The target is a four helix bundle protein from the Bacteroidota/Chlorobiota group, or possibly one domain of it: MDSKELKNRVYKFSVSIIKFVNELEVKKINISLIDQLVRSATSIGANMIEARAAHSKKDFIKFYEISLKSSNETKYWLCLIRDALNIEKKTKELLNEANEISKIIASSIITMKSKPGFVKEPYEPYNSFNI

The starting binder is a 94-residue minibinder: MTREELVQAVLQRMIEAKEDPENADAGEIARQFLDLHDENPGVTEDQFAHILFKAQEEFVLKIPKGPEDADIVFLLAGAINRAVRELERRAAAK

In silico complex, binder last:
Amino acid sequence: MDSKELKNRVYKFSVSIIKFVNELEVKKINISLIDQLVRSATSIGANMIEARAAHSKKDFIKFYEISLKSSNETKYWLCLIRDALNIEKKTKELLNEANEISKIIASSIITMKSKPGFVKEPYEPYNSFNI
Amino acid sequence: MTREELVQAVLQRMIEAKEDPENADAGEIARQFLDLHDENPGVTEDQFAHILFKAQEEFVLKIPKGPEDADIVFLLAGAINRAVRELERRAAAK
Repeated sequence: MDSKELKNRVYKFSVSIIKFVNELEVKKINISLIDQLVRSATSIGANMIEARAAHSKKDFIKFYEISLKSSNETKYWLCLIRDALNIEKKTKELLNEANEISKIIASSIITMKSKPGFVKEPYEPYNSFNI
Repeated sequence: MTREELVQAVLQRMIEAKEDPENADAGEIARQFLDLHDENPGVTEDQFAHILFKAQEEFVLKIPKGPEDADIVFLLAGAINRAVRELERRAAAK
């Protein structure tokens, strides 16, 4: 999967997480858990955009490692909310997608570490996320 | 400012960033969010962090956008993360 496809997939996932929390009954769940879920999910993409400004391969990989950590944290918060509200069906697709995103980011990091030199995704115009 | 007024002020800044994404800078936007908190000393750091997340949720759900807006959505998430880390640092220093 190229980085443009990953970026688009991460964007759609972040939107799905925000739609999911909007559908939850706020009274039944700690608002701090909601904020942590949203923070971790949106941090996946936030750190991918930070990588574009990296000046070294080490820093570029560092931002992707933070994205991976954020993806794994998103799974943790989803599991807590799933179990607190007993809503396995609603969270199953989100957990599957977070797991797939984690796998793709981890594979990208391994590939980047195995290559000599620094290969940075070319700057793309803002309108690069066509469906 | 009331909580709702603060959410709308943050949301308006996010809308402005979407309307001019090539001039958006995550550090500057984070600073603007922190300035807004400084101007409202009755709002705790934790309360203001929640205001930022609430505005982000409204931005994503209510402001028309498409996949072409992913970069600005990611940049704004980064600005929020920077502001929240500073709010957490300030709260811990108390």

The site lies along the target's helices, where hydrophobic residues such as Tyr11, Val15, Ile18 and Ile49 mix with charged ones such as Lys7, Asp35, Arg39, Glu50 and Arg52. The binder faces it with helices 3 and 4 and the loop between them.

All structures and binding outcomes here are computational estimates, and none has been measured. Each mutant is made from, and compared with, the best binder so far, called the template.

Problem: What happens with E68L, in the loop before helix 4?

Solution: The modelled interaction stays about the same. Binder Glu68 has no lasting partner on the target, whereas leucine rests against target Tyr126, Asn127 and Phe129. These new contacts bring no clear predicted benefit, and the template keeps its glutamate.

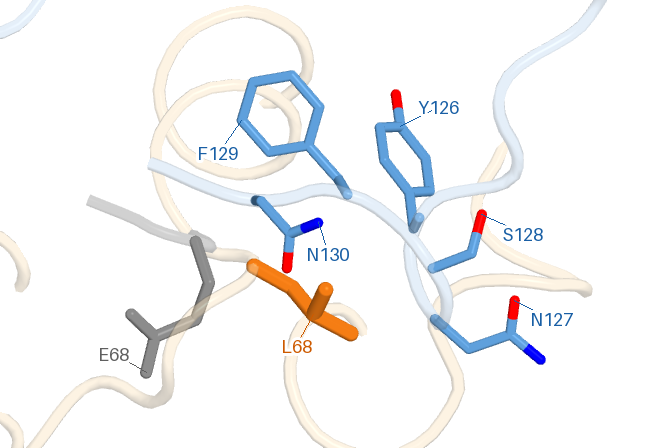
E68L with target Tyr126, Asn127 and Phe129, showing the old side chain in gray, the new one in orange and target residues in blue. Each close-up shows one of several predicted models, with close polar atoms joined by dashes; only those that persist from model to model count as bonds in the text.

Problem: How does the binder fare with I72V and R82F, both in helix 4?

Solution: The modelled interaction gets much weaker. Binder Arg82 forms a salt bridge with target Glu50, while phenylalanine finds no steady partner. Binder Arg85 also ends up near the similarly charged target Arg39. Position 72 makes no consistent target contact before or after, so the lost bridge is the likelier cause, though the replacements are not separated.

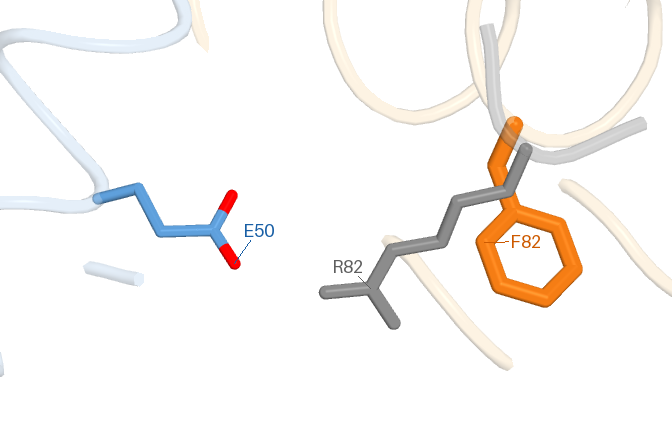
R82F with target Glu50.

Problem: What does E57F do in helix 3?

Solution: It weakens the modelled interaction. Binder Glu57 lies against target Ile18, close to the negative Asp35. Phenylalanine removes that pairing of like charges and touches target Ile18, Val21 and Val38. The exchange looks attractive, so the contacts do not explain the loss.

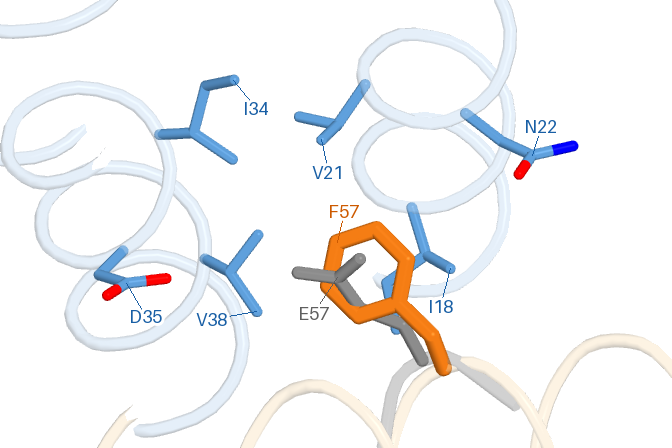
E57F with target Ile18, Val21, Asp35 and Val38.

Problem: What follows from combining I72W and F74V in helix 4?

Solution: A much weaker modelled interaction results, and the binder cannot be placed reliably. In the template, binder Phe74 nestles among target Lys7, Val10, Tyr11, Gly45 and Ile49, while binder Ile72 has no steady target partner. Valine may be too small to fill the ring's space, but the bulky tryptophan could also be responsible.

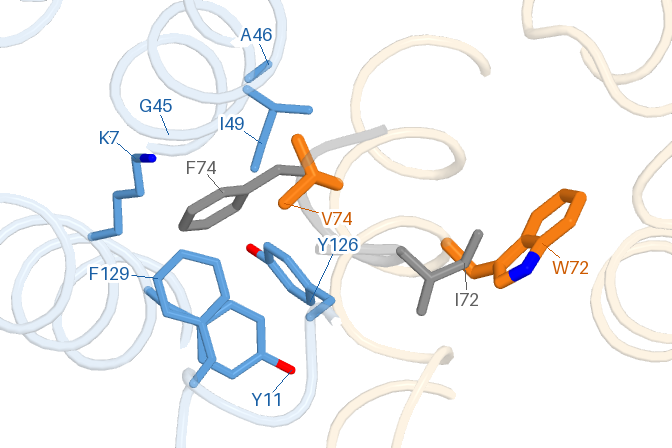
F74V and I72W with target Lys7, Tyr11, Gly45 and Ile49.

Problem: How do I80V and R85E, also in helix 4, affect the design?

Solution: The modelled interaction gets stronger, and this mutant becomes the template. Binder position 80 does not engage the target with either side chain, and position 85 only grazes target Arg39 in both designs. Swapping a positive charge for a negative one near that arginine plausibly eases repulsion, even without a salt bridge. Neither replacement is tested alone, and both are carried forward.

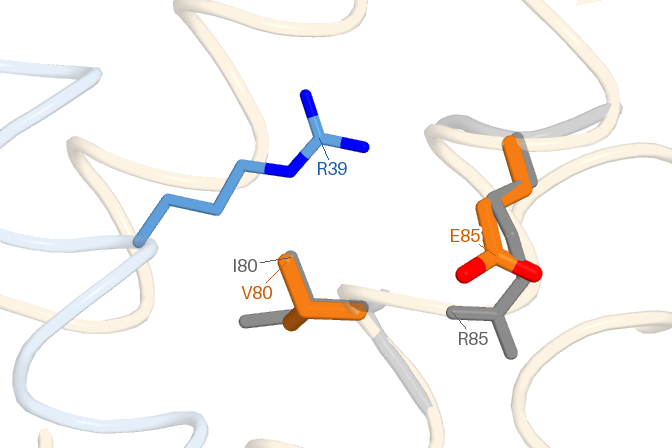
R85E and I80V with target Arg39.

Problem: What is the effect of I72A with R82L in helix 4?

Solution: This mutant's modelled interaction is much weaker. Leucine cannot keep the salt bridge from binder Arg82 to target Glu50, and position 72 still has no regular target contact. Two different hydrophobic replacements now point to the value of that bridge. Both come with a shortened residue 72, however, so an effect on the binder's own packing remains possible.

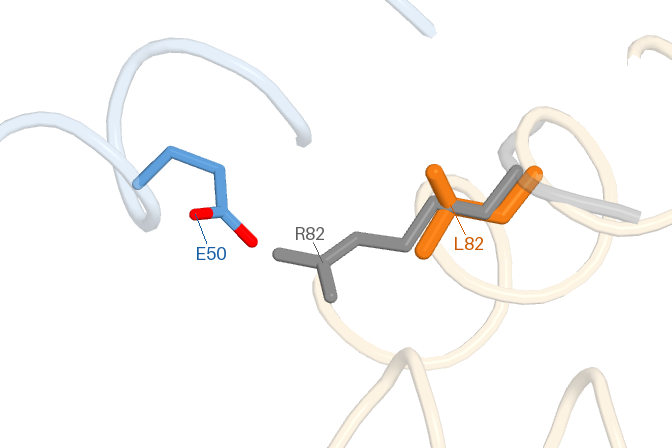
R82L with target Glu50.

Problem: Does L75V in helix 4 change anything?

Solution: Yes, the modelled interaction gets weaker. Binder Leu75 just brushes target Ile49, and valine does the same, so the contacts offer little explanation. Valine branches close to the backbone and generally suits helices less well than leucine, which may matter here.

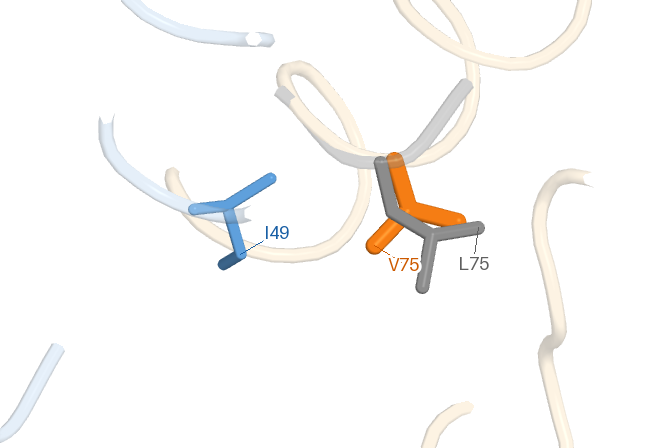
L75V with target Ile49.

Problem: What comes of G27D in helix 2 together with D71E in helix 4?

Solution: The pair weakens the modelled interaction. Binder Asp71 forms salt bridges with target Lys7 and Arg52 and lies against Ile49 and Phe129. Glutamate retains Arg52 and Ile49 but loses the others, suggesting that side-chain length matters as well as charge. Binder position 27 has no steady target contact in either form, but could contribute indirectly.

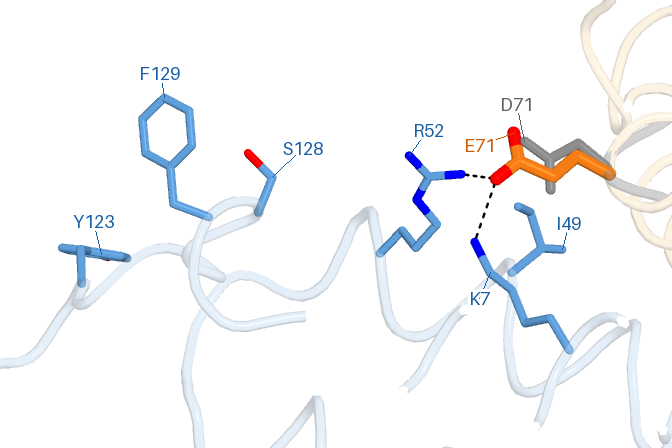
D71E with target Lys7, Ile49, Arg52 and Phe129.

Problem: How does F74V in helix 4 behave alone?

Solution: The modelled interaction becomes much weaker, with no dependable binding arrangement. This replacement is therefore enough for a large predicted loss without I72W. The broad ring of binder Phe74 reaches from target Val10 and Tyr11 across to Gly45 and Ile49. Glycine's lack of a side chain probably leaves a hollow that valine cannot fill.

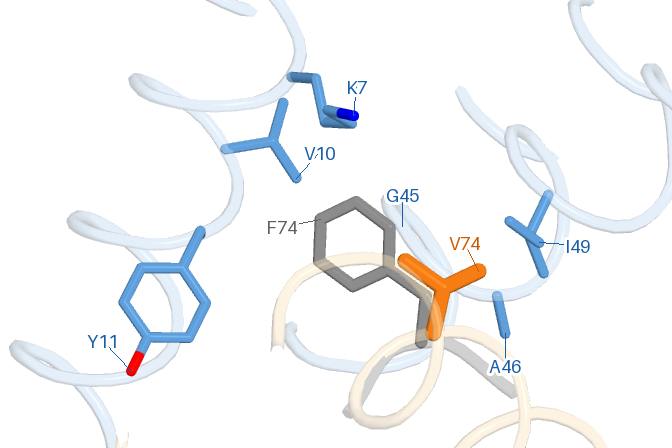
F74V, laid onto the template's pose, with target Val10, Tyr11, Gly45 and Ile49.

Problem: And what about F74I at the same position?

Solution: Again the modelled interaction is much weaker, and the binder's placement is uncertain. Isoleucine is larger than valine and strongly hydrophobic, yet it does not substitute for the ring between target Tyr11 and Ile49. The site appears to need phenylalanine's reach or flat shape.

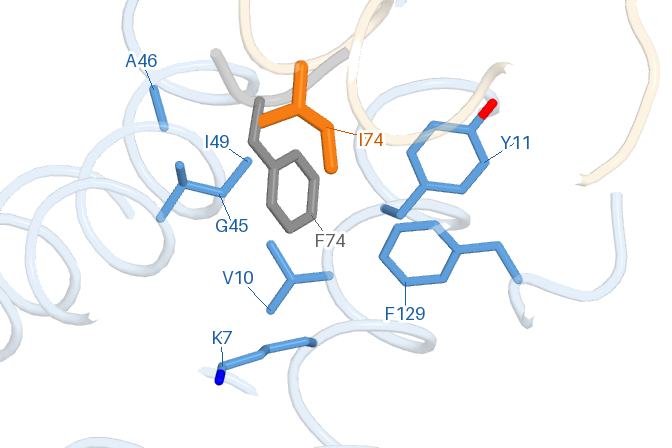
F74I with target Val10, Tyr11, Gly45 and Ile49.

Problem: Where do E57D in helix 3 and A70G in helix 4 take the design?

Solution: They make the modelled interaction weaker. Binder Asp57 keeps glutamate's contact with target Ile18 but loses the one with Val38. Binder Ala70 sits against target Lys7 and Tyr11, whereas glycine only skims Tyr11. A new contact between binder Pro67 and target Lys12 does not make up the difference. Either shortening could cost packing, and glycine may also loosen the helix.

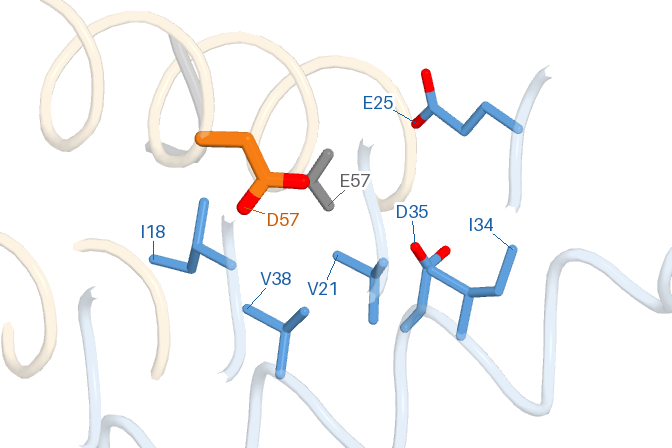
E57D with target Ile18, Asp35 and Val38.

Problem: What happens when the loop replacement E68Q joins A77S in helix 4?

Solution: The modelled interaction weakens. Binder position 68 trades glancing contacts with target Phe129 and Asn130 for one with Tyr126. At binder position 77, serine rests on target Thr42 just as alanine does. A hydroxyl may be less welcome in that packed spot, but the contacts do not identify a cause.

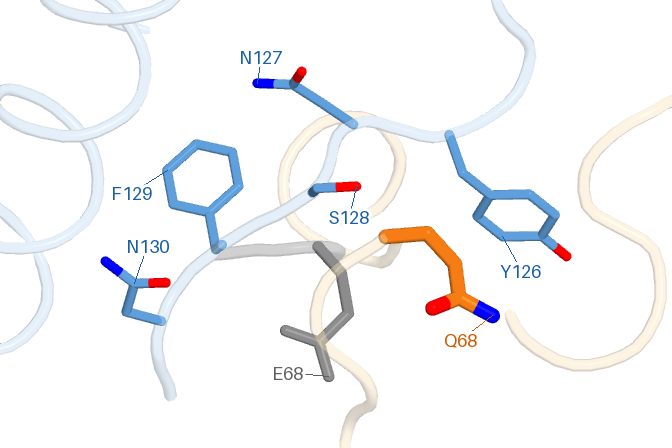
E68Q with target Tyr126, Phe129 and Asn130.

Problem: How does the template respond to E22L in a loop and G78R in helix 4?

Solution: Its modelled interaction gets much weaker, and no trustworthy placement emerges. Binder Gly78 lightly touches target Ala46, while binder Glu22 has no stable target contact. There may be no room for arginine where the helices approach each other, although a contribution from E22L cannot be excluded.

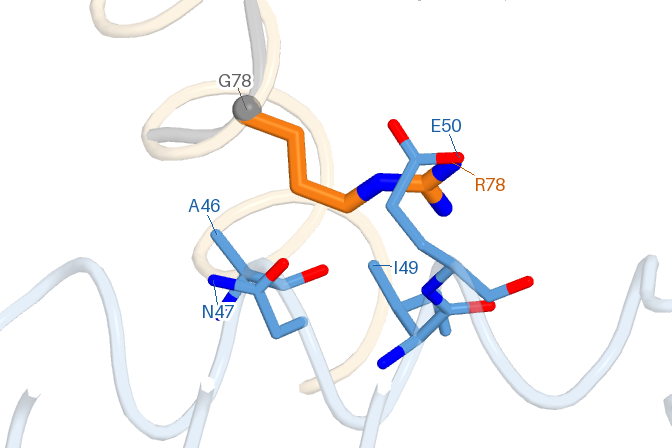
G78R, laid onto the template's pose, with target Ala46, Asn47, Ile49 and Glu50.

Problem: What do D71F and V84K do together in helix 4?

Solution: They leave the modelled interaction much weaker. Binder Phe71 touches target Ile49 and Tyr126 but gives up aspartate's salt bridges to Lys7 and Arg52. Binder Lys84 bridges to target Asp35, where valine only grazed Arg39. The binder also shifts: its His50 loses target Asp35, and its Phe53 leaves target Arg39 and meets Ile34 and Val38. The new bridge seems a poor trade for the established contacts, though either replacement could drive the shift.

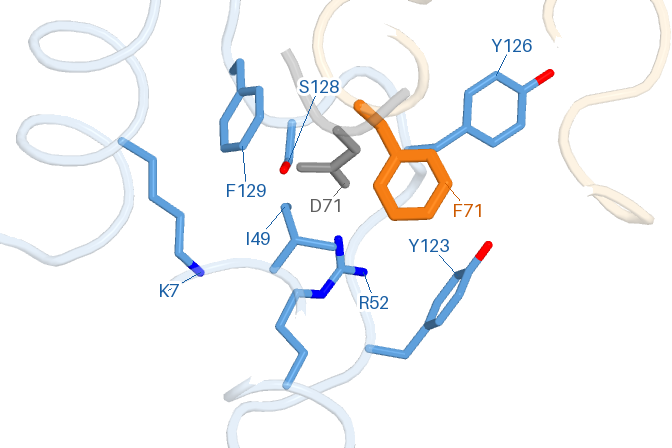
D71F with target Lys7, Ile49, Arg52 and Tyr126.

Problem: What is the result of H50F in helix 3?

Solution: The modelled interaction weakens sharply. Binder His50 lies against target Ile31 and Asp35 and hydrogen bonds to the latter. Phenylalanine cannot make that bond and keeps no steady contact. Binder Glu57 also moves away from target Asp35 and touches Asn22. Histidine's polar nitrogen probably helps secure this end of the interface.

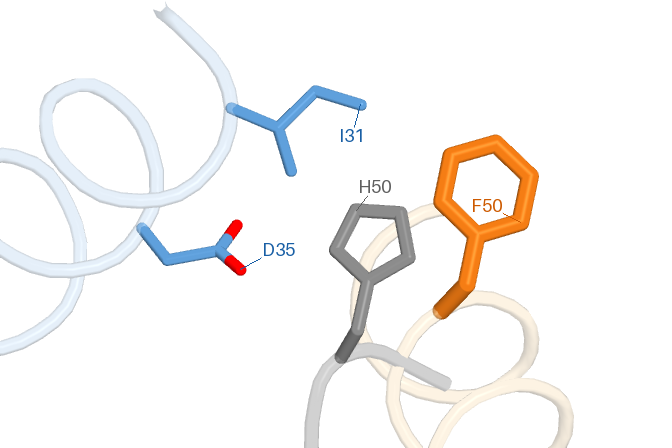
H50F with target Ile31 and Asp35.

Problem: How does P64Y fare in the loop after helix 3?

Solution: The modelled interaction is essentially unchanged. Binder Pro64 brushes target Tyr11, and tyrosine settles against it more fully. Any gain in packing may be offset by losing proline's rigidity, and the template keeps the proline.

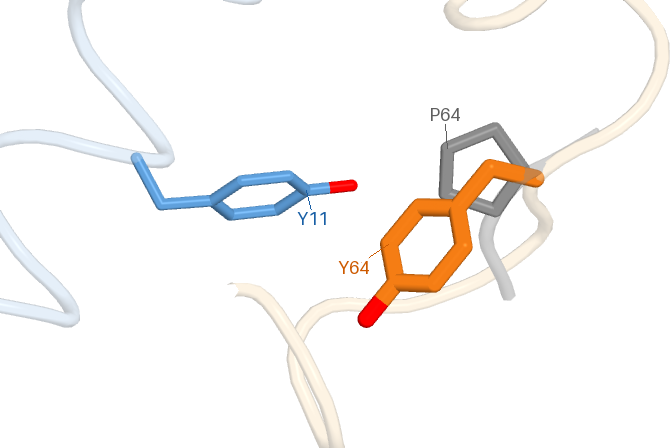
P64Y with target Tyr11.

Problem: What does D46S do in helix 3?

Solution: It strengthens the modelled interaction and is carried into the template. Neither aspartate nor serine at binder position 46 consistently touches the target, so direct contacts do not explain the gain. An indirect effect on charge balance or local structure is possible.

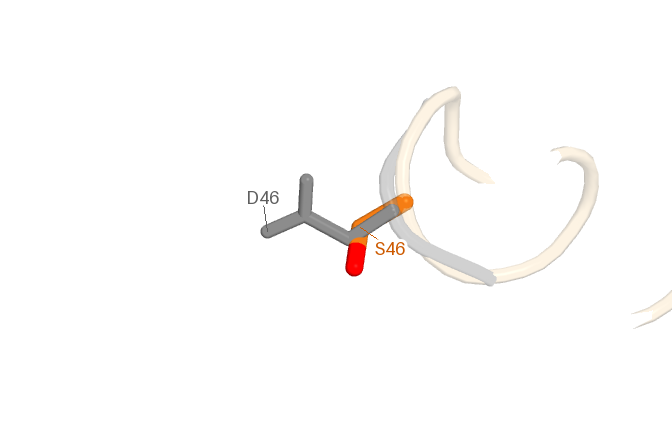
D46S, with no target residue close enough to be drawn.

The best design carries D46S, I80V and R85E, and its modelled interaction is much stronger than the starting binder's: MTREELVQAVLQRMIEAKEDPENADAGEIARQFLDLHDENPGVTESQFAHILFKAQEEFVLKIPKGPEDADIVFLLAGAVNRAVEELERRAAAK

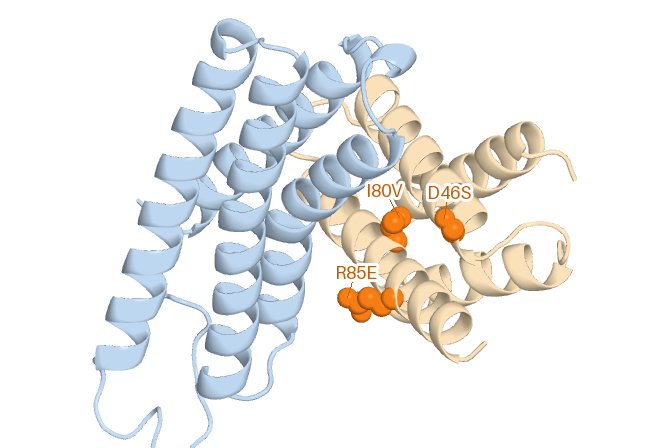
The whole final complex, with the target in pale blue, the binder in pale orange and the side chains that differ from the start as orange spheres.

For this target, the predictions favor a binder built around Phe74, whose ring lies among target Lys7, Val10, Tyr11, Gly45 and Ile49. They also favor specific polar partners: binder His50 for target Asp35 and, on the less direct evidence of paired replacements, the short acidic Asp71 for target Lys7 and Arg52 and the positive Arg82 for target Glu50.

Other contacts persist without being tested. Binder Val60 and Leu61 cover target Ile18, binder Phe53 lies against target Asp35 and Arg39, binder Asn81 hydrogen bonds to target Ser43, and binder Glu88 bridges to target Arg39.

Elsewhere in the binder, the predictions favor Ser46, Glu57, Leu75 and the combination of Val80 with Glu85. More tentatively, they support keeping Ile72, alanine at 70 and 77, and glycine at 78. They argue against valine or isoleucine at 74, against hydrophobic replacements for the polar partners, and probably against bulk opposite target Ala46. Extra hydrophobic contact alone, as at binder positions 57, 64 and 68, brings no predicted gain.